# Minibinder variants against a YqeG family phosphatase

The target is the YqeG family HAD IIIA-type phosphatase from Prochlorococcus.

Target sequence: MIRINIKELLIPNWKVNDKISKISINDLSSKNVKALILDVDGTLISGKKPVLSSDIKNWIDNSKKYFYIYLFSNNPYKSRIKLIADELDLEFTYSGGKPSKKKLKKIIDKIPYSSNEVAIIGDRVFTDILVGNRLGMYTILVDSVDYYGKRIEKNNFQSIERYLARIITGGFS

Starting binder sequence: NEEEEDEEDDEANAKLLIVLNAGEDGASTQKANLQVAKDRLAKAKSKAEERGTQDSKDRIVNALGMFLAALTAYLFSLR

Structure prediction before any mutation:
């Protein structure tokens, strides 16, 4: 029987407990972060409609002054991700296959930063946090946003994720 | 070959992620998705026992992550 231990790979380096736009750019810089890999659905926009709130757009526009930013989505619908990428003037990958390392590693290998200078920011533990930790990136877990870009406080989906992750990691964090 | 198998696994995972990310599907649909993820995890484990390579271990982690995502979606659908 092959032993696979993913327990430490499910622990984010930074659990924000808020939406992405509440992350301080100064705090990111203090973590030796020079590049951001951003999830799209749930993180920048709701999973239902491709609408980017002004709050999140402003945060990204400000962050672009300090970081290289790349969008990395599992969503197979290129036009949905392209619409957001065009609005933000950013490069992107769709059908990224997280938690598989394959496609994200190709992106990291093309930029002038090592994995430990790259943060991945997303709302899903078993895809975003897992792939980021597997690649030695700085992993940041945020709360999902609704259609209006508001933080979803009572996120039953994320609560179930956290419960399962606690069982696997043996922690009560 | 392993590269073609990796591309097939990535494509299947992408299709499963579409359904999981929808989040609105009922419990019976999410239960079916969970069974698919479970079967893929079992297949990845079986191949890893046969081959024993790092690539085969990576496929187990991929499938395990997808299984846990499917389990989350199923449990959410029951709420």
């Amino acid at each position: 029987m092959i032993r696979i231990n993913i327990k430490e790979l499910l622990i984010p380096n930074w659990k924000v407990n808020d939406k992405i736009s509440k992350i301080s750019i100064n705090d990111l810089s203090s973590k030796n972060v020079k590049a951001l890999i951003l999830d799209v659905d749930g993180t920048l926009i709701s999973g239902k409609k491709p609408v980017l709130s002004s709050d999140i757009k402003n945060w990204i526009d400000n962050s672009k002054k300090y970081f290289y930013i790349y969008l990395f989505s599992n969503n197979p619908y290129k036009s949905r991700i392209k619409l957001i990428a065009d609005e933000l003037d950013l490069e992107f990958t769709y059908s990224g296959g997280k938690p598989s390392k394959k496609k994200l590693k190709k992106i990291i290998d093309k930029i002038p930063y090592s994995s430990n200078e790259v943060a991945i920011i997303g709302d899903r533990v078993f895809t975003d946090i897992l792939v980021g930790n597997r690649l030695g990136m700085y992993t940041i877990l945020v709360d999902s946003v609704d259609y209006y870009g508001k933080r979803i406080e009572k996120n039953n989906f994320q609560s179930i994720e956290r419960y399962l992750a606690r069982i696997i990691t043996g922690g009560f964090s | 070959n392993e590269e073609e198998e990796d591309e097939e696994d990535d494509e299947a995972n992408a299709k499963l992620l579409i359904v999981l990310n929808a989040g609105e599907d009922g419990a019976s649909t999410q239960k079916a998705n969970l069974q698919v993820a479970k079967d893929r995890l079992a297949k990845a484990k079986s191949k890893a026992e046969e081959r024993g390579t790092q690539d085969s271990k990576d496929r187990i982690v991929n499938a395990l992550g997808m299984f846990l995502a499917a389990l989350t979606a199923y449990l959410f659908s029951l709420r």

All structures and changes in binding described here are computational predictions, not experimental observations.

Round 1. Tyrosine in place of Asp58 is predicted to weaken binding greatly. From binder helix 3, the aspartate forms salt bridges with target Lys101 and Arg134, plus a backbone hydrogen bond to Arg134. The variant cannot be placed reliably on the target, plausibly because a bulky, neutral ring cannot pair with those positive charges. The starting design remains the current lead.

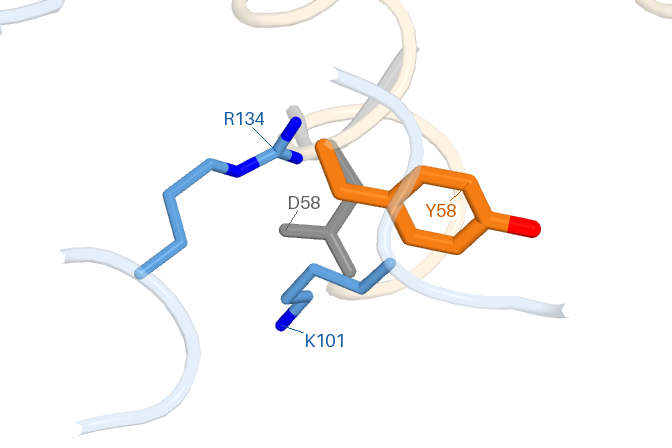
Tyrosine in place of Asp58, overlaid on the earlier pose, with the old side chain gray, the new one orange and target Lys101 and Arg134 blue. Throughout, dashed lines are the polar contacts of just the one model drawn; the description keeps to bonds found in a majority of the models.

Round 2. With glutamine in place of Asp6, asparagine in place of Asp10 and valine in place of Leu68, the predicted effect is strongly negative. The helix 1 aspartates only graze target Lys102, whereas Leu68 in helix 3 rests against target Phe126 and Ile168. No dependable complex emerges. Valine may be too short for that hydrophobic patch, though the loss of negative charge could also matter.

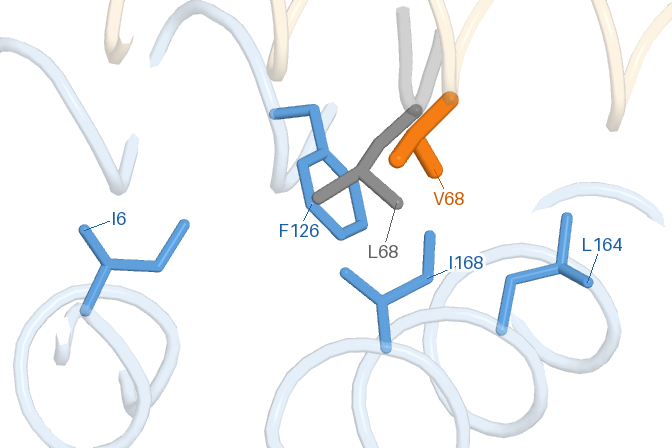
Valine in place of Leu68, with target Ile6, Phe126, Leu164 and Ile168.

Round 3. Methionine in place of Thr72 is predicted to be severely damaging. This helix 3 threonine sits against target Phe157, Ile160 and Glu161, and the substitution leaves the binding mode uncertain. The space probably suits a compact side chain better than a long one.

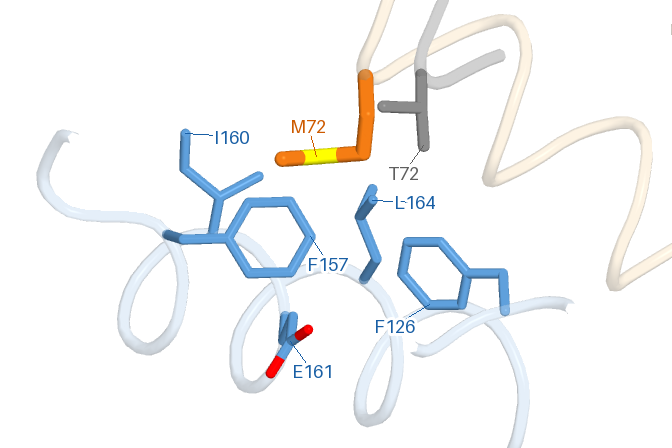
Methionine in place of Thr72, among target Phe126, Phe157, Ile160, Glu161 and Leu164.

Round 4. Alanine in place of Ile60 is predicted to strengthen binding. Either residue at this helix 3 position touches target Ile4, but with alanine, binder Lys45 and Leu64 reach it too. Meanwhile, binder Lys57 leaves target Ile2 and Ile4, and binder Val61 leaves target Leu130. The smaller side chain seems to let the target's N-terminal segment settle between helices 2 and 3. This variant becomes the current lead.

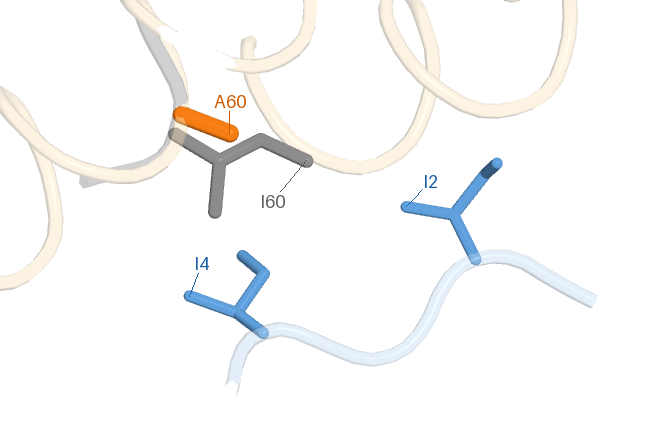
Alanine in place of Ile60, beside target Ile2 and Ile4.

Round 5. Leucine in place of Arg79 is predicted to be tolerated, with no clear gain. At the binder's C-terminus, the arginine brushes target Ile160, while leucine lies against target Asn156. The exchange appears to count for little and is not kept.

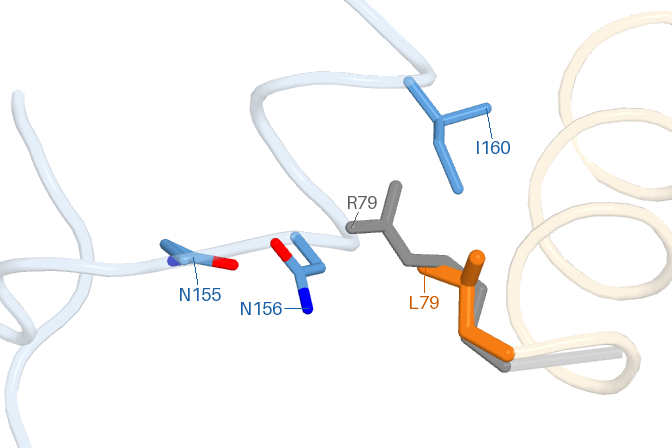
Leucine in place of Arg79, near target Asn155, Asn156 and Ile160.

Round 6. Glutamine in place of Asp6, serine in place of Ile18 and aspartate in place of Asn21 together leave predicted binding about the same. All lie in helix 1, where position 6 stays in marginal contact with target Lys102. Ile18 and Asn21 have no stable partner in the current lead; Ser18 meets target Pro76, and Asp21 forms a salt bridge with target Arg124. Binder Leu17 also gains target Gly97. These added contacts do not explain the flat result, and the current lead stands.

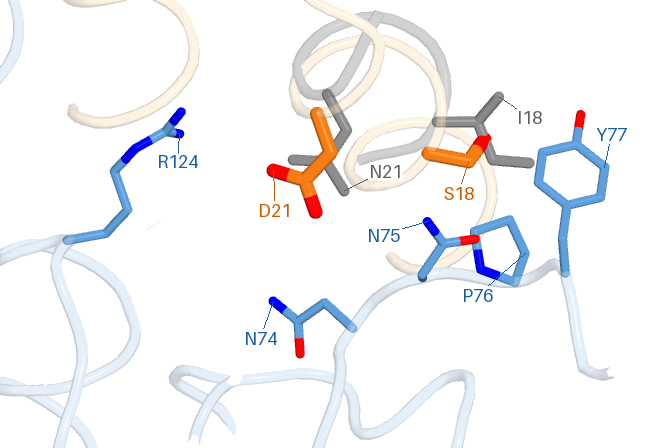
Aspartate in place of Asn21 and serine in place of Ile18, with target Asn74, Asn75, Pro76, Tyr77 and Arg124.

Round 7. A variant with serine in place of Ile18, tryptophan in place of Asp58 and aspartate in place of Asn62 underperforms in silico by a wide margin. In the current lead, Asp58 pairs with target Lys101 and Arg134, and Asn62, a helical turn away, touches target Ser100 and hydrogen-bonds to Arg134. The variant has no convincing docked arrangement. Round 1 makes the loss of Asp58 the likeliest cause, although it is not isolated here.

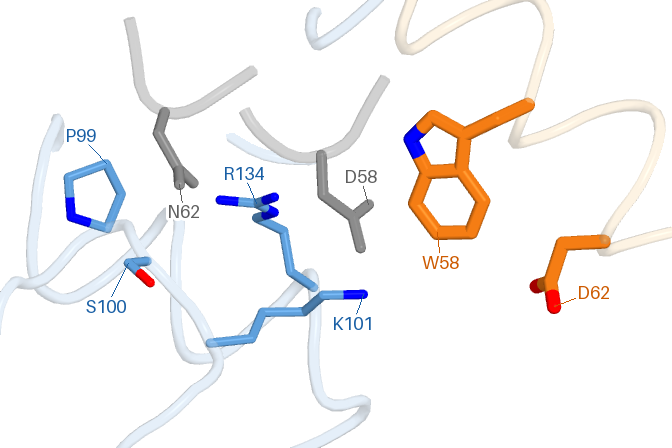
Tryptophan in place of Asp58 and aspartate in place of Asn62, overlaid on the earlier pose by target Pro99, Ser100, Lys101 and Arg134.

Round 8. Aspartate in place of Asn62, combined with methionine in place of Ala69, is predicted to be advantageous. Position 62 stays against target Ser100, and its hydrogen bond to target Arg134 becomes a salt bridge. Further along helix 3, Ala69 hardly reaches target Phe126, while methionine extends to target Thr127. Binder Leu17 also gains target Gly97, and binder Glu49 hydrogen-bonds to the backbone of target Met1. Charge pairing and fuller packing may both help, and both substitutions enter the current lead.

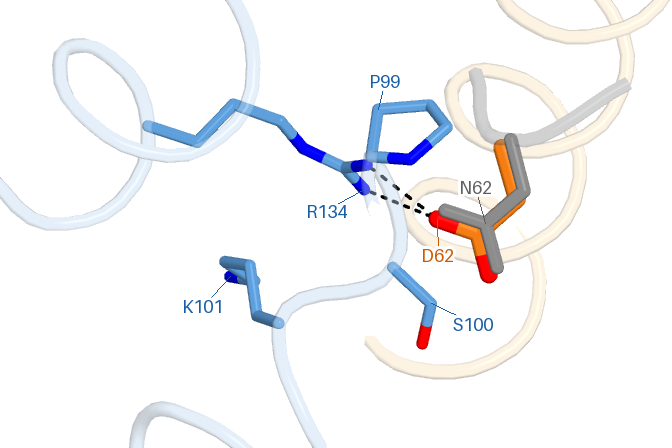
Aspartate in place of Asn62, with target Pro99, Ser100, Lys101 and Arg134.

Round 9. For tryptophan in place of Asp55 with leucine in place of Arg79, the predicted effect is negative. Asp55 in helix 3 skims target Lys102, but tryptophan finds no lasting partner. Leu79 again meets target Asn156. Binder Ala73 loses target Phe157, and a like-charge approach between binder Arg59 and target Lys102 also disappears. Since Leu79 is neutral in round 5, suspicion falls on removing an acid near the target's lysines. The current lead is unchanged.

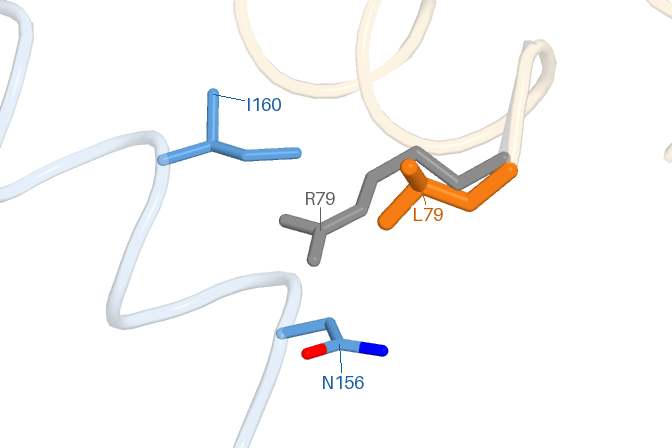
Leucine in place of Arg79, beside target Asn156 and Ile160.

Round 10. Glutamine in place of Leu17 and tryptophan in place of both Asp58 and Ala73 are predicted to weaken binding sharply. The original residues contact target Gly97 (Leu17), Lys101 and Arg134 (Asp58), and Phe157 (Ala73); the variant's position on the target is unresolved. Losing the Asp58 salt bridge may be enough, though crowding at position 73 or polarity at 17 could contribute.

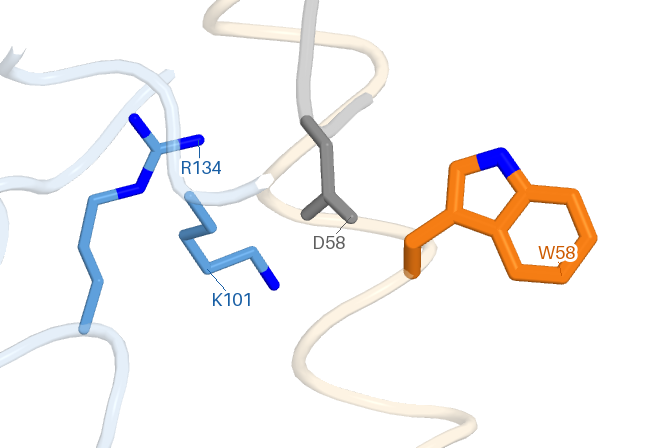
Tryptophan in place of Asp58, overlaid on the earlier pose with target Lys101 and Arg134.

Round 11. With methionine in place of Gly65, the design heavily underperforms in silico. This helix 3 glycine lies just within reach of target Pro99, Phe126 and Leu130. Methionine engages these and target Ile6, while binder Val61 gains Ile6 and binder Met69 gains Phe126. However, binder Ala60, Ala73 and Leu75 lose target Ile4, Phe157 and Leu164, respectively. Bulk in the middle of the helix may act as a wedge, loosening contacts on either side. Glycine stays.

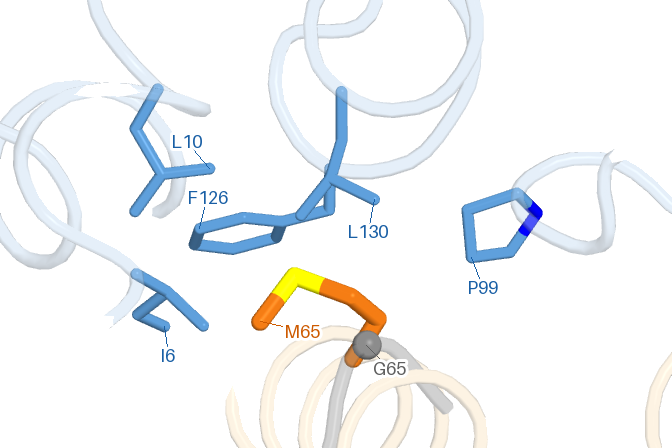
Methionine in place of Gly65, among target Ile6, Leu10, Pro99, Phe126 and Leu130.

Round 12. Asparagine in place of Asp62 is predicted to weaken binding. Contact with target Ser100 persists, but the salt bridge to target Arg134 reverts to a hydrogen bond. Binder Asp58 picks up a salt bridge with that arginine and Met69 gains target Phe126, while Leu17 loses target Gly97. This reversal isolates position 62 and suggests that its charge is useful in itself, so the current lead keeps aspartate.

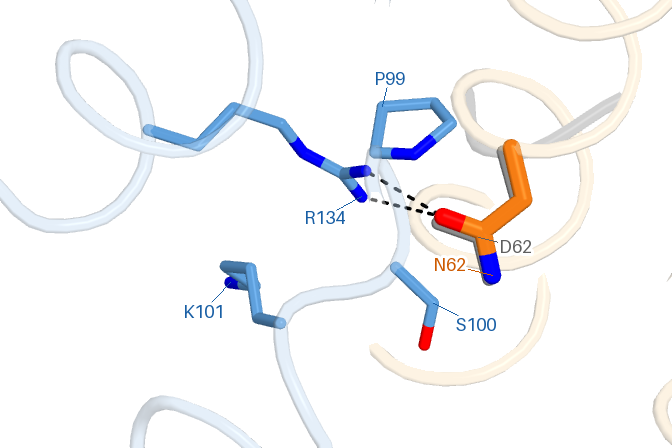
Asparagine in place of Asp62, with target Pro99, Ser100, Lys101 and Arg134.

Round 13. Isoleucine in place of Asp58 together with proline in place of Ala60 is predicted to be highly damaging. Asp58 ordinarily engages target Lys101 and Arg134, and Ala60 touches target Ile4, but the variant yields no trustworthy complex. Isoleucine removes the charge and proline tends to disrupt helices, so either could be responsible.

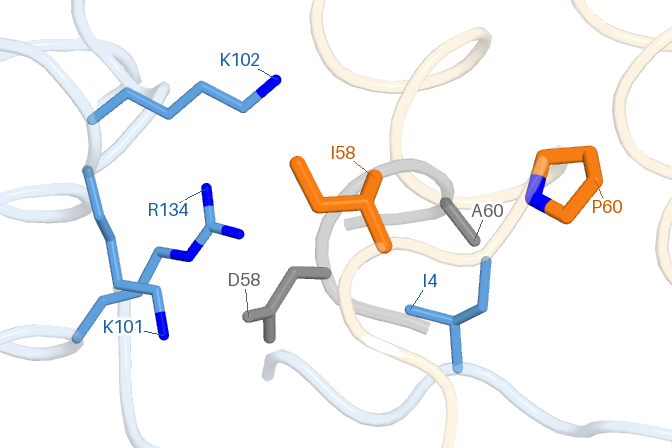
Isoleucine in place of Asp58 and proline in place of Ala60, overlaid on the earlier pose near target Ile4, Lys101, Lys102 and Arg134.

Round 14. Tyrosine in place of Ile18, leucine in place of Ala60 and leucine in place of Phe76 have a negative predicted effect. Tyr18 keeps the isoleucine's contact with target Pro76 and adds packing and a hydrogen bond to target Tyr77. Leu76 in helix 3 retains target Asn156, Phe157 and Ile160. Leu60 reaches target Ile2 as well as Ile4, and binder Val61 gains Ile4, but binder Lys45 and Leu64 lose it, and Glu49 no longer lies against target Met1. This partly reverses round 4, hinting that bulk at position 60 is costly, though the other substitutions may share the blame. None is kept.

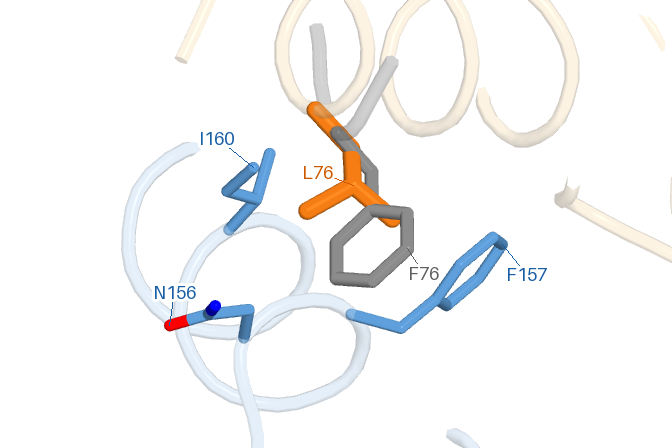
Leucine in place of Phe76, with target Asn156, Phe157 and Ile160.

Round 15. Leucine in place of Arg79, now alone on the current lead, is predicted to be neutral. Glancing contacts with target Asn156 and Ile160 give way to closer contact with Asn156, and binder Ala73 loses target Phe157. The substitution is not adopted, and the comparison points to Trp55 as the liability in round 9.

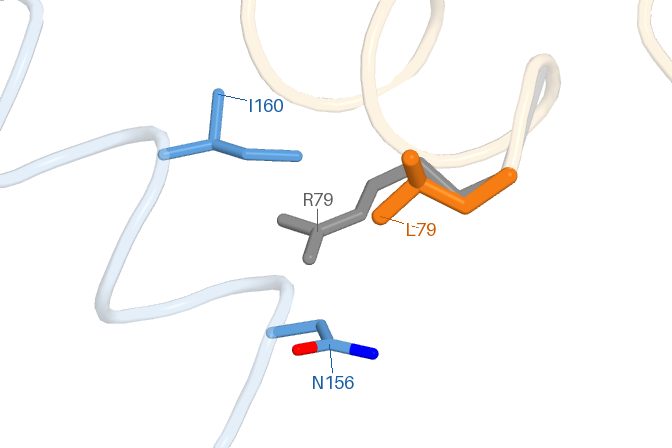
Leucine in place of Arg79, next to target Asn156 and Ile160.

Round 16. With phenylalanine in place of Asn21, asparagine in place of Ala73 and leucine in place of Arg79, the design outperforms the current lead in silico. Where Asn21 only grazes target Asn75 and Pro76, the ring covers both, along with target Asp41 and Asn74. Asn73 has less contact with target Phe157 than alanine does, and Leu79 rests on target Asn156 and Ile160. The broader footprint of Phe21 is a plausible source of the gain, but no variant isolates it. All three substitutions are kept.

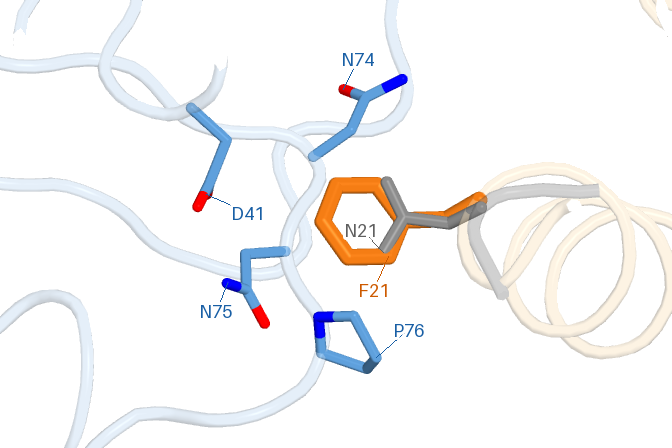
Phenylalanine in place of Asn21, with target Asp41, Asn74, Asn75 and Pro76.

The round 16 design is the best overall and is predicted to bind far better than the start. It carries Phe21, Ala60, Asp62, Met69, Asn73 and Leu79.

Final binder sequence: NEEEEDEEDDEANAKLLIVLFAGEDGASTQKANLQVAKDRLAKAKSKAEERGTQDSKDRAVDALGMFLMALTNYLFSLL

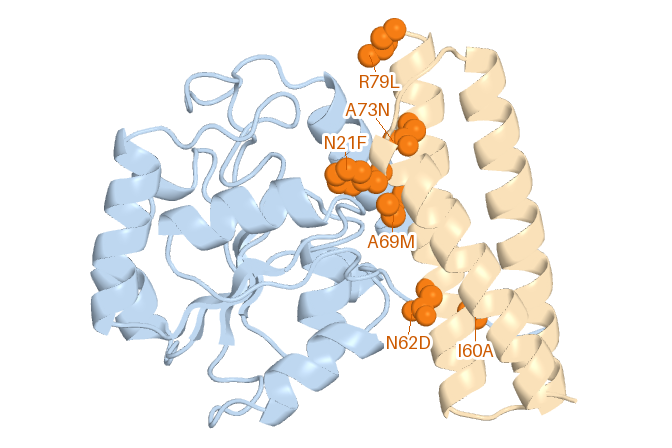
The whole final complex, with the target pale blue, the binder pale orange and side chains that differ from the start as orange spheres.

The predictions favor an interface carried mainly by helix 3, acidic at one end and largely hydrophobic at the other. Aspartates at binder positions 58 and 62 suit target Lys101 and Arg134, and each is supported by a single substitution. Binder Leu68, Leu71, Thr72, Leu75 and Phe76 cover the surface formed by target Phe126, Phe157, Ile160, Leu164 and Ile168. Small side chains are favored where space appears tight: alanine at 60, glycine at 65 and threonine at 72. Methionine at 69, facing target Thr127, and phenylalanine at 21, against the target loop from Asn74 to Pro76, belong to favorable combinations, though their separate contributions are unknown. Position 79 accepts arginine or leucine.

The predictions disfavor removing the charge at 58 or 62, placing methionine at 65 or 72, and putting tryptophan at 55. Valine at 68 and proline or leucine at 60 are suspect, but appear only alongside other substitutions. Extra local contact is not enough: a larger side chain can touch more of this target and still weaken predicted binding.